Q: The target is a bacterial DUF4258 domain-containing protein, with this sequence: MKSGMSREQVRSILRNPDLSTVAVLPKSPFFGPQESLVHFLKPGTSFEEWQYTDGGTIYLVWFCGAKEEPRESWRVVTKFSYPKGVVF

The starting nanobody is: QVQLVESGGGSVQAGGSLRLSCAASGKTSSIYRMGWFRQAPGKEREGVAALITSSGTTYYADSVKGRFTVSLDNAKNTVYLQMNSLKPEDTALYYCAAITKPLLGSFAREYVDYWGQGTQVTVSA

Predicted structure:
């Protein structure tokens, strides 16, 4: 699973996400796996997060696009994974 | 729709312990994450500890890891913050917070939908 993939490509490789949501990258200090996004997105940028749990590992896939693009056309920006029980 | 009521604040000497409680009422099934923020005089409100209500996964600010523990009693819809090895730097007004957005891990002030009134914690040297 790579940067630039479409939603359908990700579903084809994995499955429908267990959870999905849209959020805005915070401007204030925060903690959590979304810290990885600060290398790719400016604070205040919208993104979509897909979550998967598999074999004791949690996988996150983040989508973003240009502000003119419909959300359906957003592409993978990056991903992150970690074992359950990790404390951030 | 959701009300949060904190309790358990107080004054202790450095090295001491306190346990904060936050009882949630109302439409509590909508809560995805609960946790604690704090605000020291002259500083911005900052995240301290949080958990995801469905899984119990916990998150901590680096400054409190190993000293603070957040936990949930699902039967009472109550989140706790056990604060051990307290330092004067932990002195702050502590706020309970609830987030309904199902993002994993991000505990940011901007995402908070419901705040409690705050409970004061004072740690003397």
């Amino acid at each position: 699973m790579k940067s630039g993939m479409s939603r359908e490509q990700v579903r084809s490789i994995l499955r429908n996400p267990d959870l999905s949501t849209v959020a805005v990258l915070p401007k204030s200090p925060f903690f959590g796996p979304q810290e990885s996004l600060v290398h790719f997105l400016k604070p205040g940028t919208s993104f979509e997060e897909w979550q998967y749990t598999d074999g004791g590992t949690i996988y996150l896939v983040w989508f973003c696009g240009a502000k003119e693009e419909p959300r359906e056309s957003w592409r993978v920006v990056t991903k992150f994974s970690y074992p359950k029980g990790v404390v951030f | 729709q959701v009300q949060l009521v904190e309790s358990g604040g107080g004054s202790v000497q450095a090295g001491g312990s306190l346990r904060l409680s936050c009882a949630a009422s109302g439409k509590t099934s909508s809560i995805y994450r609960m946790g604690w923020f704090r605000q020291a005089p002259g500083k911005e409100r900052e995240g301290v500890a949080a958990l995801i209500t469905s899984s119990g996964t916990t998150y901590y600010a680096d400054s409190v890891k190993g000293r603070f523990t957040v936990s949930l009693d699902n039967a009472k819809n109550t989140v706790y913050l056990q604060m051990n090895s307290l330092k004067p730097e932990d002195t702050a007004l502590y706020y309970c917070a609830a987030i309904t957005k199902p993002l994993l891990g991000s505990f940011a002030r901007e995402y908070v939908d419901y705040w409690g009134q705050g409970t004061q914690v004072t740690v003397s040297a």

A: Every structure and binding outcome here is a prediction drawn from a modelled interface, not a measurement.

Q: Numbering sequentially along each chain, what happens if the binder changes threonine 58 to phenylalanine in CDR2 and phenylalanine 107 to threonine in CDR3?

A: The mutant is expected to be a weaker binder. Thr58 only grazed the target, while Phe107 lay against target Phe31 and shared a backbone hydrogen bond with it. Losing that aromatic pairing may hurt, but the mutant cannot be placed reliably and either change could be responsible. Neither is kept.

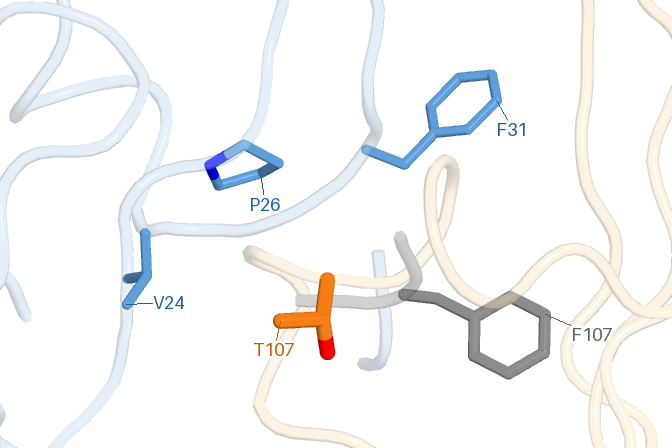
Phenylalanine 107 to threonine near target Val24, Pro26 and Phe31, with the old side chain gray, the new one orange and the target's residues blue. Only one of the repeated predictions is pictured each time, with dashes for its possible hydrogen bonds; the text counts only contacts that most of the models share.

Q: What about tyrosine 59 to leucine, in CDR2?

A: This is predicted to be neutral. Tyr59 rested against target Phe31 and Phe88. Leucine might supply similar hydrophobic bulk, though its position is too uncertain to tell. Tyrosine stays.

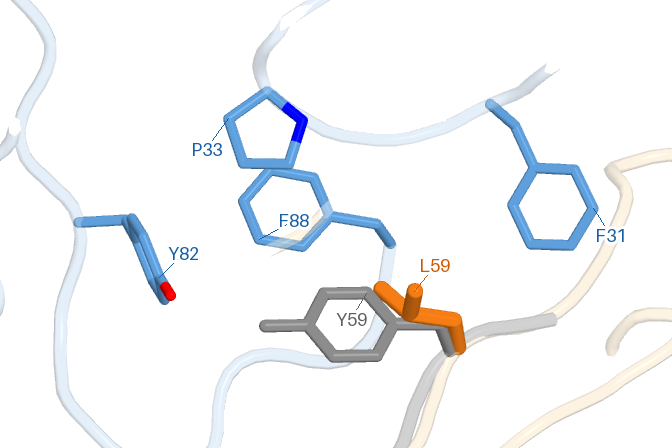
Tyrosine 59 to leucine, with target Phe31, Pro33 and Phe88.

Q: And serine 106 to glycine, in CDR3?

A: The modelled interface improves. Glycine gives up serine's side-chain contacts with target Gln34 but keeps the backbone hydrogen bond, and binder Tyr59 now reaches target Gly32 and Pro33. Removing the side chain may let the surfaces settle closer. This becomes the working design.

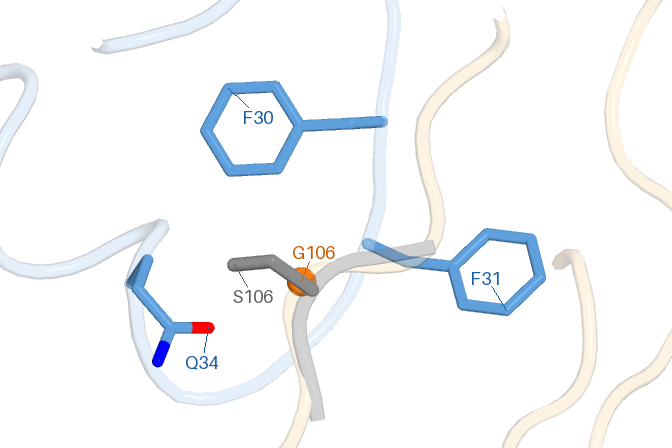
Serine 106 to glycine, with target Phe30, Phe31 and Gln34.

Q: How does it respond to threonine 57 to asparagine with threonine 58 to alanine, both in CDR2?

A: The pair is predicted to strengthen binding. Thr57 touched target Phe88, whereas Asn57 lies along target Tyr82, Lys84 and Gly85 and hydrogen-bonds to the backbone of Pro83, Gly85 and Val86. An amide suits such exposed loop backbone. Ala58 keeps the backbone bond that Thr58 made to target Phe88 in the working design. Their shares cannot be separated, and both are carried forward.

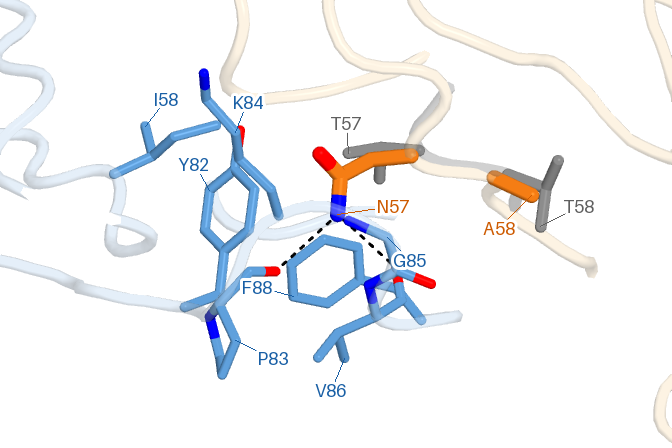
Threonine 57 to asparagine and threonine 58 to alanine, with target Tyr82 through Val86 and Phe88.

Q: What does tyrosine 111 to alanine do in CDR3?

A: Predicted binding is reduced. Tyr111 covered target Ala23 and Pro26 and hydrogen-bonded to Gln34 and the Val24 backbone. Alanine, apparently too short, makes no lasting contact, so Tyr111 stays.

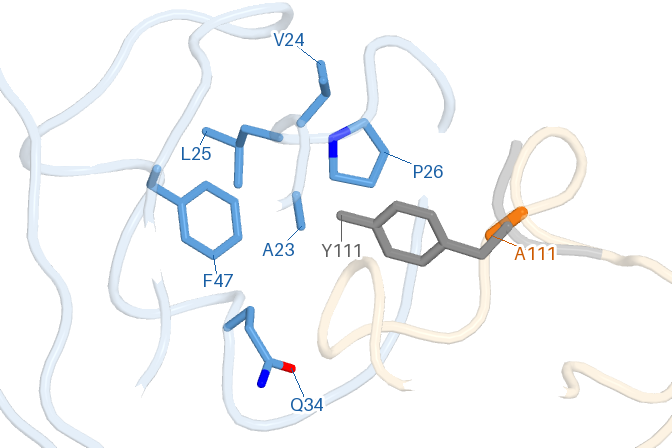
Tyrosine 111 to alanine, with target Ala23, Val24, Pro26 and Gln34.

Q: And serine 55 to threonine, in CDR2?

A: Predicted binding is essentially unchanged. Ser55 only brushed target Ile58 and Gly85, and threonine finds no consistent partner, so the added methyl seems to offer little. Serine is retained.

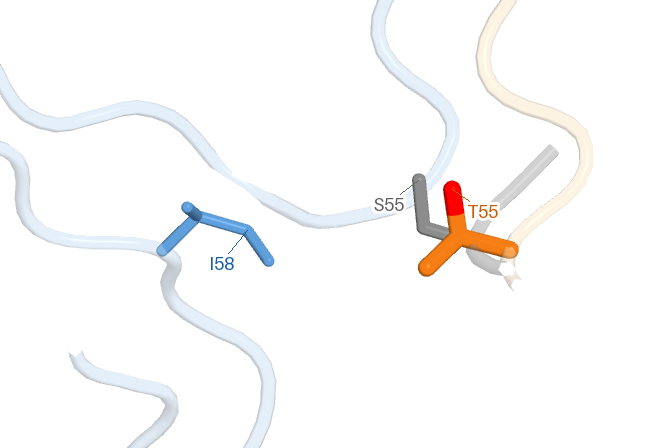
Serine 55 to threonine, with target Ile58.

Q: What about phenylalanine 107 to tyrosine?

A: The change is predicted to be deleterious. Tyrosine keeps both the ring contact and the backbone bond with target Phe31, so the local contacts do not explain it. Elsewhere in CDR3, hydrogen bonds to target Thr21 and Glu49 disappear and those to Gln34 rearrange. Phe107 stays.

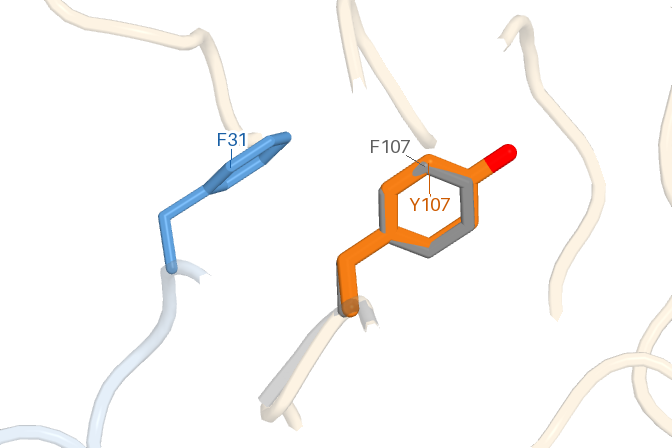
Phenylalanine 107 to tyrosine, with target Phe31.

Q: Suppose the changes are asparagine 57 to tryptophan and, in CDR3, alanine 108 to isoleucine?

A: The modelled interface deteriorates sharply, and no dependable pose emerges. Tryptophan cannot reproduce Asn57's amide bonds to the target backbone, and isoleucine may crowd target Pro26 and Phe30, where Ala108 sat. Either could be the cause, and both are dropped.

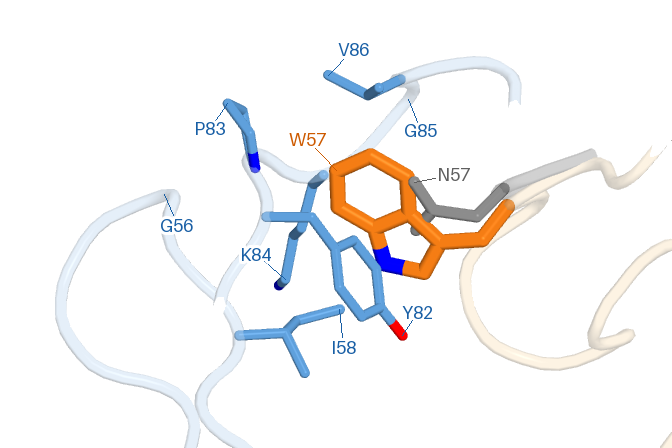
Asparagine 57 to tryptophan, overlaid on the earlier design's pose, with target Tyr82 through Val86.

Q: And leucine 104 to phenylalanine with alanine 108 to leucine, both in CDR3?

A: This mutant is expected to be a much weaker binder. Leu104 lay against target Gln51 and Leu60, its backbone bonded to Glu49. Both changes add bulk where the binder already meets the target, so crowding is plausible, but there is no trustworthy pose to confirm it. Neither is kept.

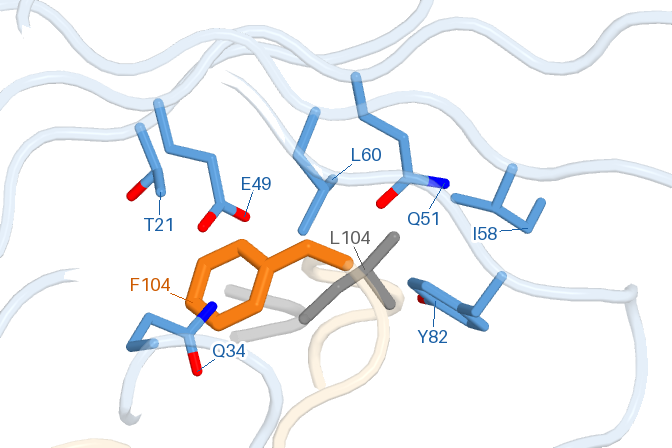
Leucine 104 to phenylalanine, with target Glu49, Gln51 and Leu60.

Q: How does tyrosine 111 to valine fare?

A: It is predicted to weaken binding. Valine just skims target Pro26 and makes none of tyrosine's hydrogen bonds. Together with the alanine mutant, this suggests that the site needs a long ring with a polar tip. Tyr111 remains.

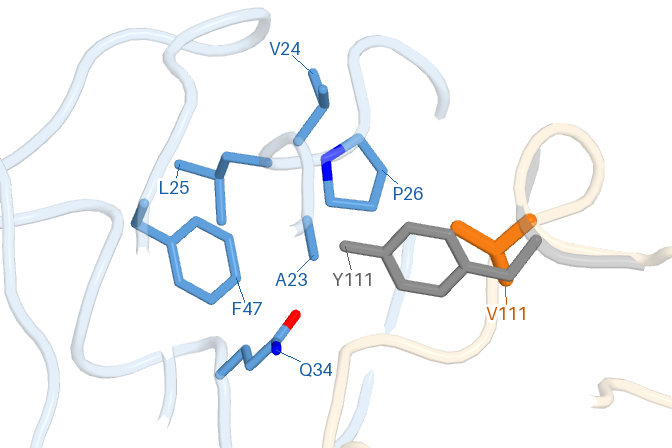
Tyrosine 111 to valine, with target Ala23, Val24, Pro26 and Gln34.

Q: What about phenylalanine 107 to glycine?

A: Predicted binding is greatly reduced, and the complex has no reliable arrangement. Glycine removes the ring that met target Phe31 and probably loosens the loop beside binder Gly106. The change is discarded.

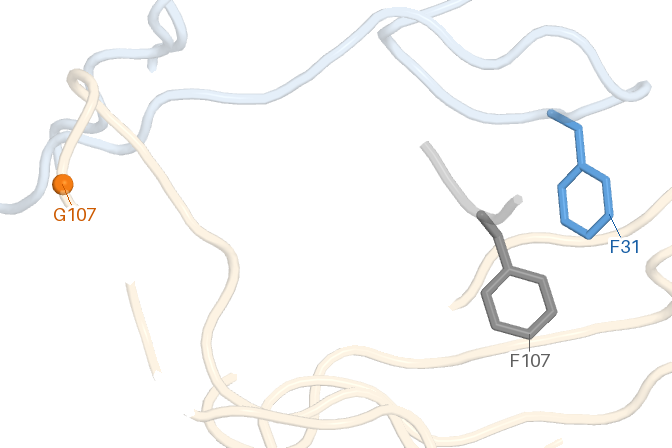
Phenylalanine 107 to glycine, overlaid on the earlier design's pose, with target Phe31.

Q: And leucine 103 to isoleucine, in CDR3?

A: The modelled interface deteriorates. Leu103 touched target Thr21, Ala23, Phe47 and Glu49. Isoleucine, which branches nearer the backbone, misses Ala23, and binder Lys101 and Pro102 lose contacts with target Thr21. The shape may fit less well in this version of the loop, so leucine stays.

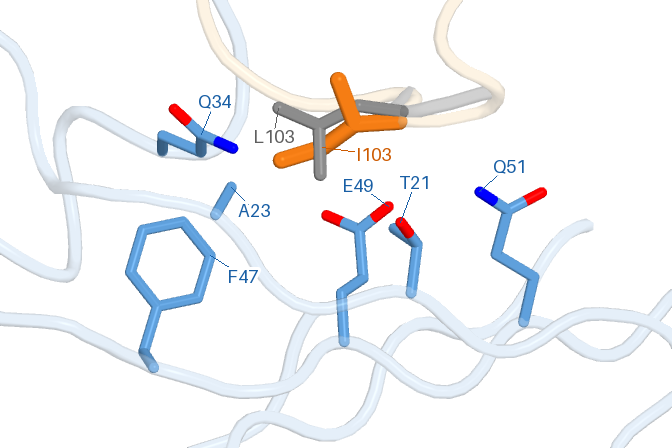
Leucine 103 to isoleucine, with target Thr21, Ala23, Phe47 and Glu49.

Q: What does glycine 105 to tyrosine do in CDR3?

A: It is predicted to be beneficial. Gly105 offered only backbone bonds, to target Gln34 and Glu49. Tyrosine keeps the Glu49 bond, nestles among target Leu25, Phe30, Leu37, Phe47 and Trp62, and hydrogen-bonds to the backbone of Glu35 and Leu37. It appears to fill a vacant hydrophobic pocket while satisfying its hydroxyl. Tyr105 joins the working design.

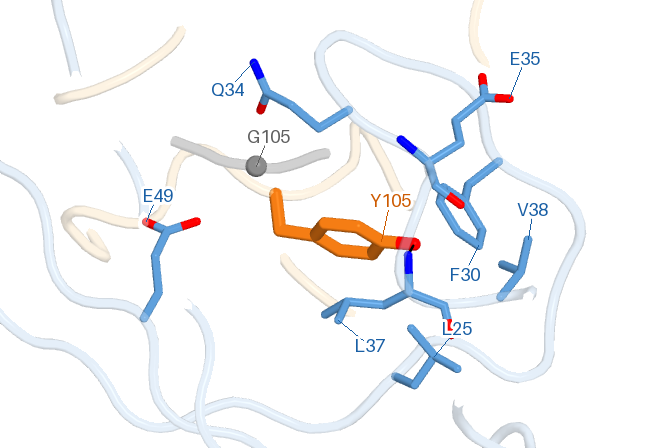
Glycine 105 to tyrosine, with target Leu25, Phe30, Glu35, Leu37 and Glu49.

Q: What about glycine 106 to serine with phenylalanine 107 to histidine?

A: Together they are predicted to weaken binding severely, leaving the pose uncertain. Serine restores a side chain where Gly106 passed close to the target's Phe30 to Gln34 loop, and histidine offers target Phe31 a smaller, more polar ring. Both may contribute, and neither is adopted.

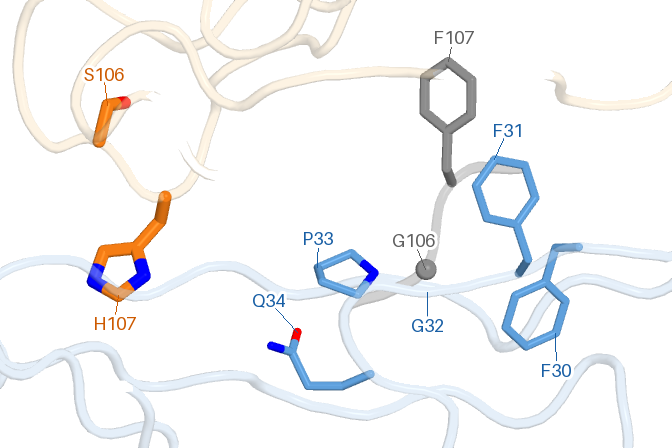
Glycine 106 to serine and phenylalanine 107 to histidine, overlaid on the earlier design's pose, with target Phe30 through Gln34.

Q: And leucine 103 to isoleucine, now with Tyr105 present?

A: Here the change is predicted to be neutral. Isoleucine keeps all of leucine's partners, including target Ala23, which suggests that its fit depends on the surrounding loop. Leucine is retained.

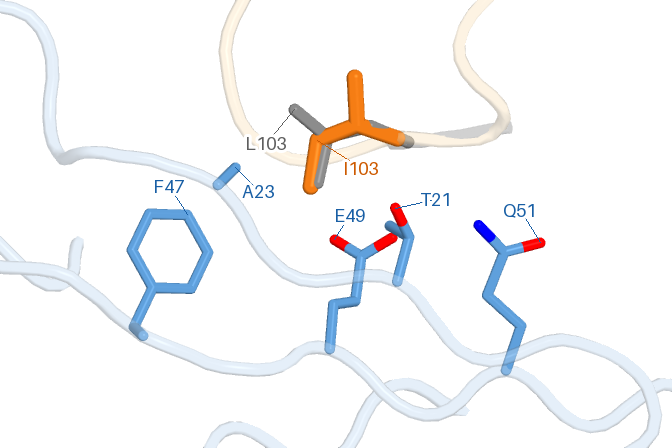
Leucine 103 to isoleucine, with target Thr21, Ala23, Phe47 and Glu49.

Q: How about leucine 103 to glutamate with glycine 106 to aspartate?

A: The mutant is expected to be a far weaker binder. No credible pose is found, but Glu103 would put negative charge beside target Phe47 and Glu49, risking burial and repulsion, while Asp106 would add charge and bulk next to the target's Phe31 loop. The effects are not separable, and both changes are dropped.

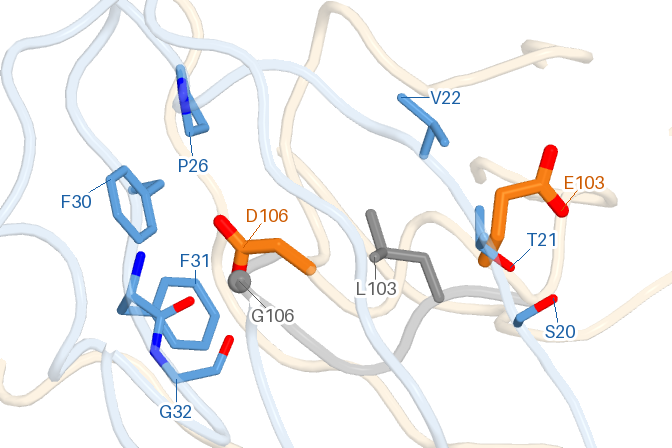
Leucine 103 to glutamate and glycine 106 to aspartate, overlaid on the earlier design's pose, with target Thr21, Phe30 and Phe31.

Q: What happens with tyrosine 59 to glycine?

A: Predicted binding is drastically reduced, with no convincing placement. Tyr59 bridged target Phe31, Gly32, Pro33 and Phe88. Since leucine was tolerated earlier, hydrophobic bulk may be what matters here. Tyr59 stays.

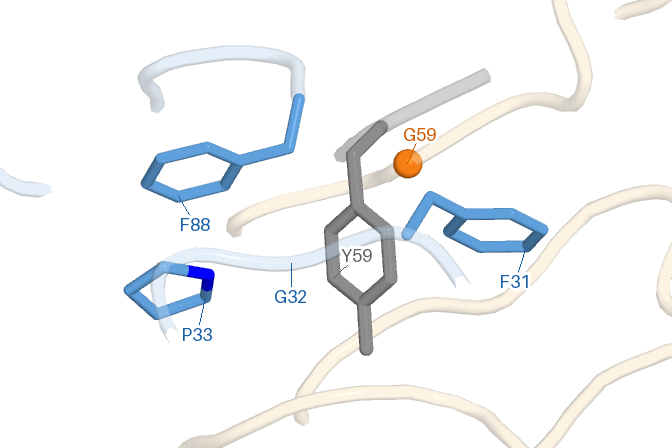
Tyrosine 59 to glycine, with target Phe31, Gly32, Pro33 and Phe88.

Q: And leucine 104 to alanine with phenylalanine 107 to tryptophan?

A: This is expected to be a stronger binder. Ala104 loses contact with target Gln51 but still touches Leu60 and bonds through its backbone to Glu49. Trp107 keeps phenylalanine's contacts with target Phe31, using a broader ring. CDR2 also gains backbone bonds to target Gly85 and Val86, although binder Tyr60 loses its bond to Phe88. Neither change can be credited alone, and both enter the working design.

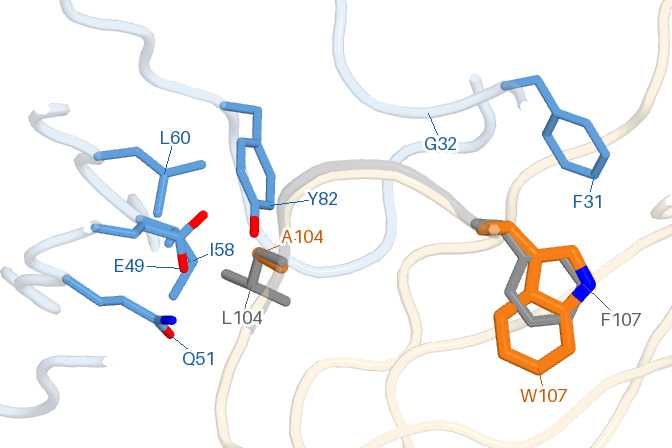
Leucine 104 to alanine and phenylalanine 107 to tryptophan, with target Phe31, Glu49, Gln51 and Leu60.

Q: What about tyrosine 105 to glycine?

A: The modelled interface deteriorates. Glycine vacates the pocket lined by target Leu25, Phe30, Leu37, Phe47 and Trp62, and merely brushes Pro33 and Gln34. Binder Leu103 also loses target Phe47. This supports the pocket-filling role inferred for Tyr105, which stays.

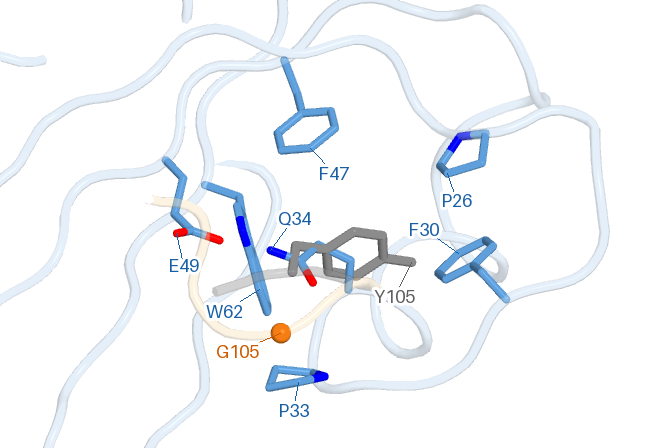
Tyrosine 105 to glycine, with target Phe30, Gln34, Phe47 and Trp62.

Q: Which design is best overall?

A: The working design with Asn57, Ala58, Ala104, Tyr105, Gly106 and Trp107 has a confidently modelled interface and is expected to be a much stronger binder than the start. Its sequence is: QVQLVESGGGSVQAGGSLRLSCAASGKTSSIYRMGWFRQAPGKEREGVAALITSSGNAYYADSVKGRFTVSLDNAKNTVYLQMNSLKPEDTALYYCAAITKPLAYGWAREYVDYWGQGTQVTVSA

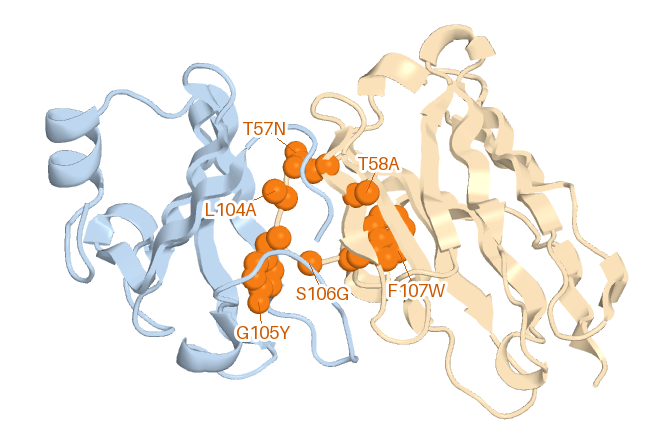
The whole final complex, with the target pale blue, the binder pale orange and side chains that differ from the start as orange spheres.

Q: What does this target want from a binder?

A: In CDR3, the predictions favor tyrosine at 105 to fill the target's hydrophobic pocket, phenylalanine or tryptophan at 107 against target Phe31, and tyrosine at 111 to cover target Pro26 and bond to the Val24 backbone. Around these they favor leucine at 103, glycine at 106 and, alongside Trp107, alanine at 104.

In CDR2, they favor asparagine at 57, paired with alanine at 58, to hydrogen-bond along the target's C-terminal backbone, and a sizeable hydrophobic side chain at 59 between target Phe31 and Phe88.

They disfavor stripping the side chains at 59, 105, 107 or 111, and putting tyrosine at 107. Extra bulk at 57, 104 or 108 and negative charge at 103 or 106 also look best avoided, though that evidence comes only from paired changes.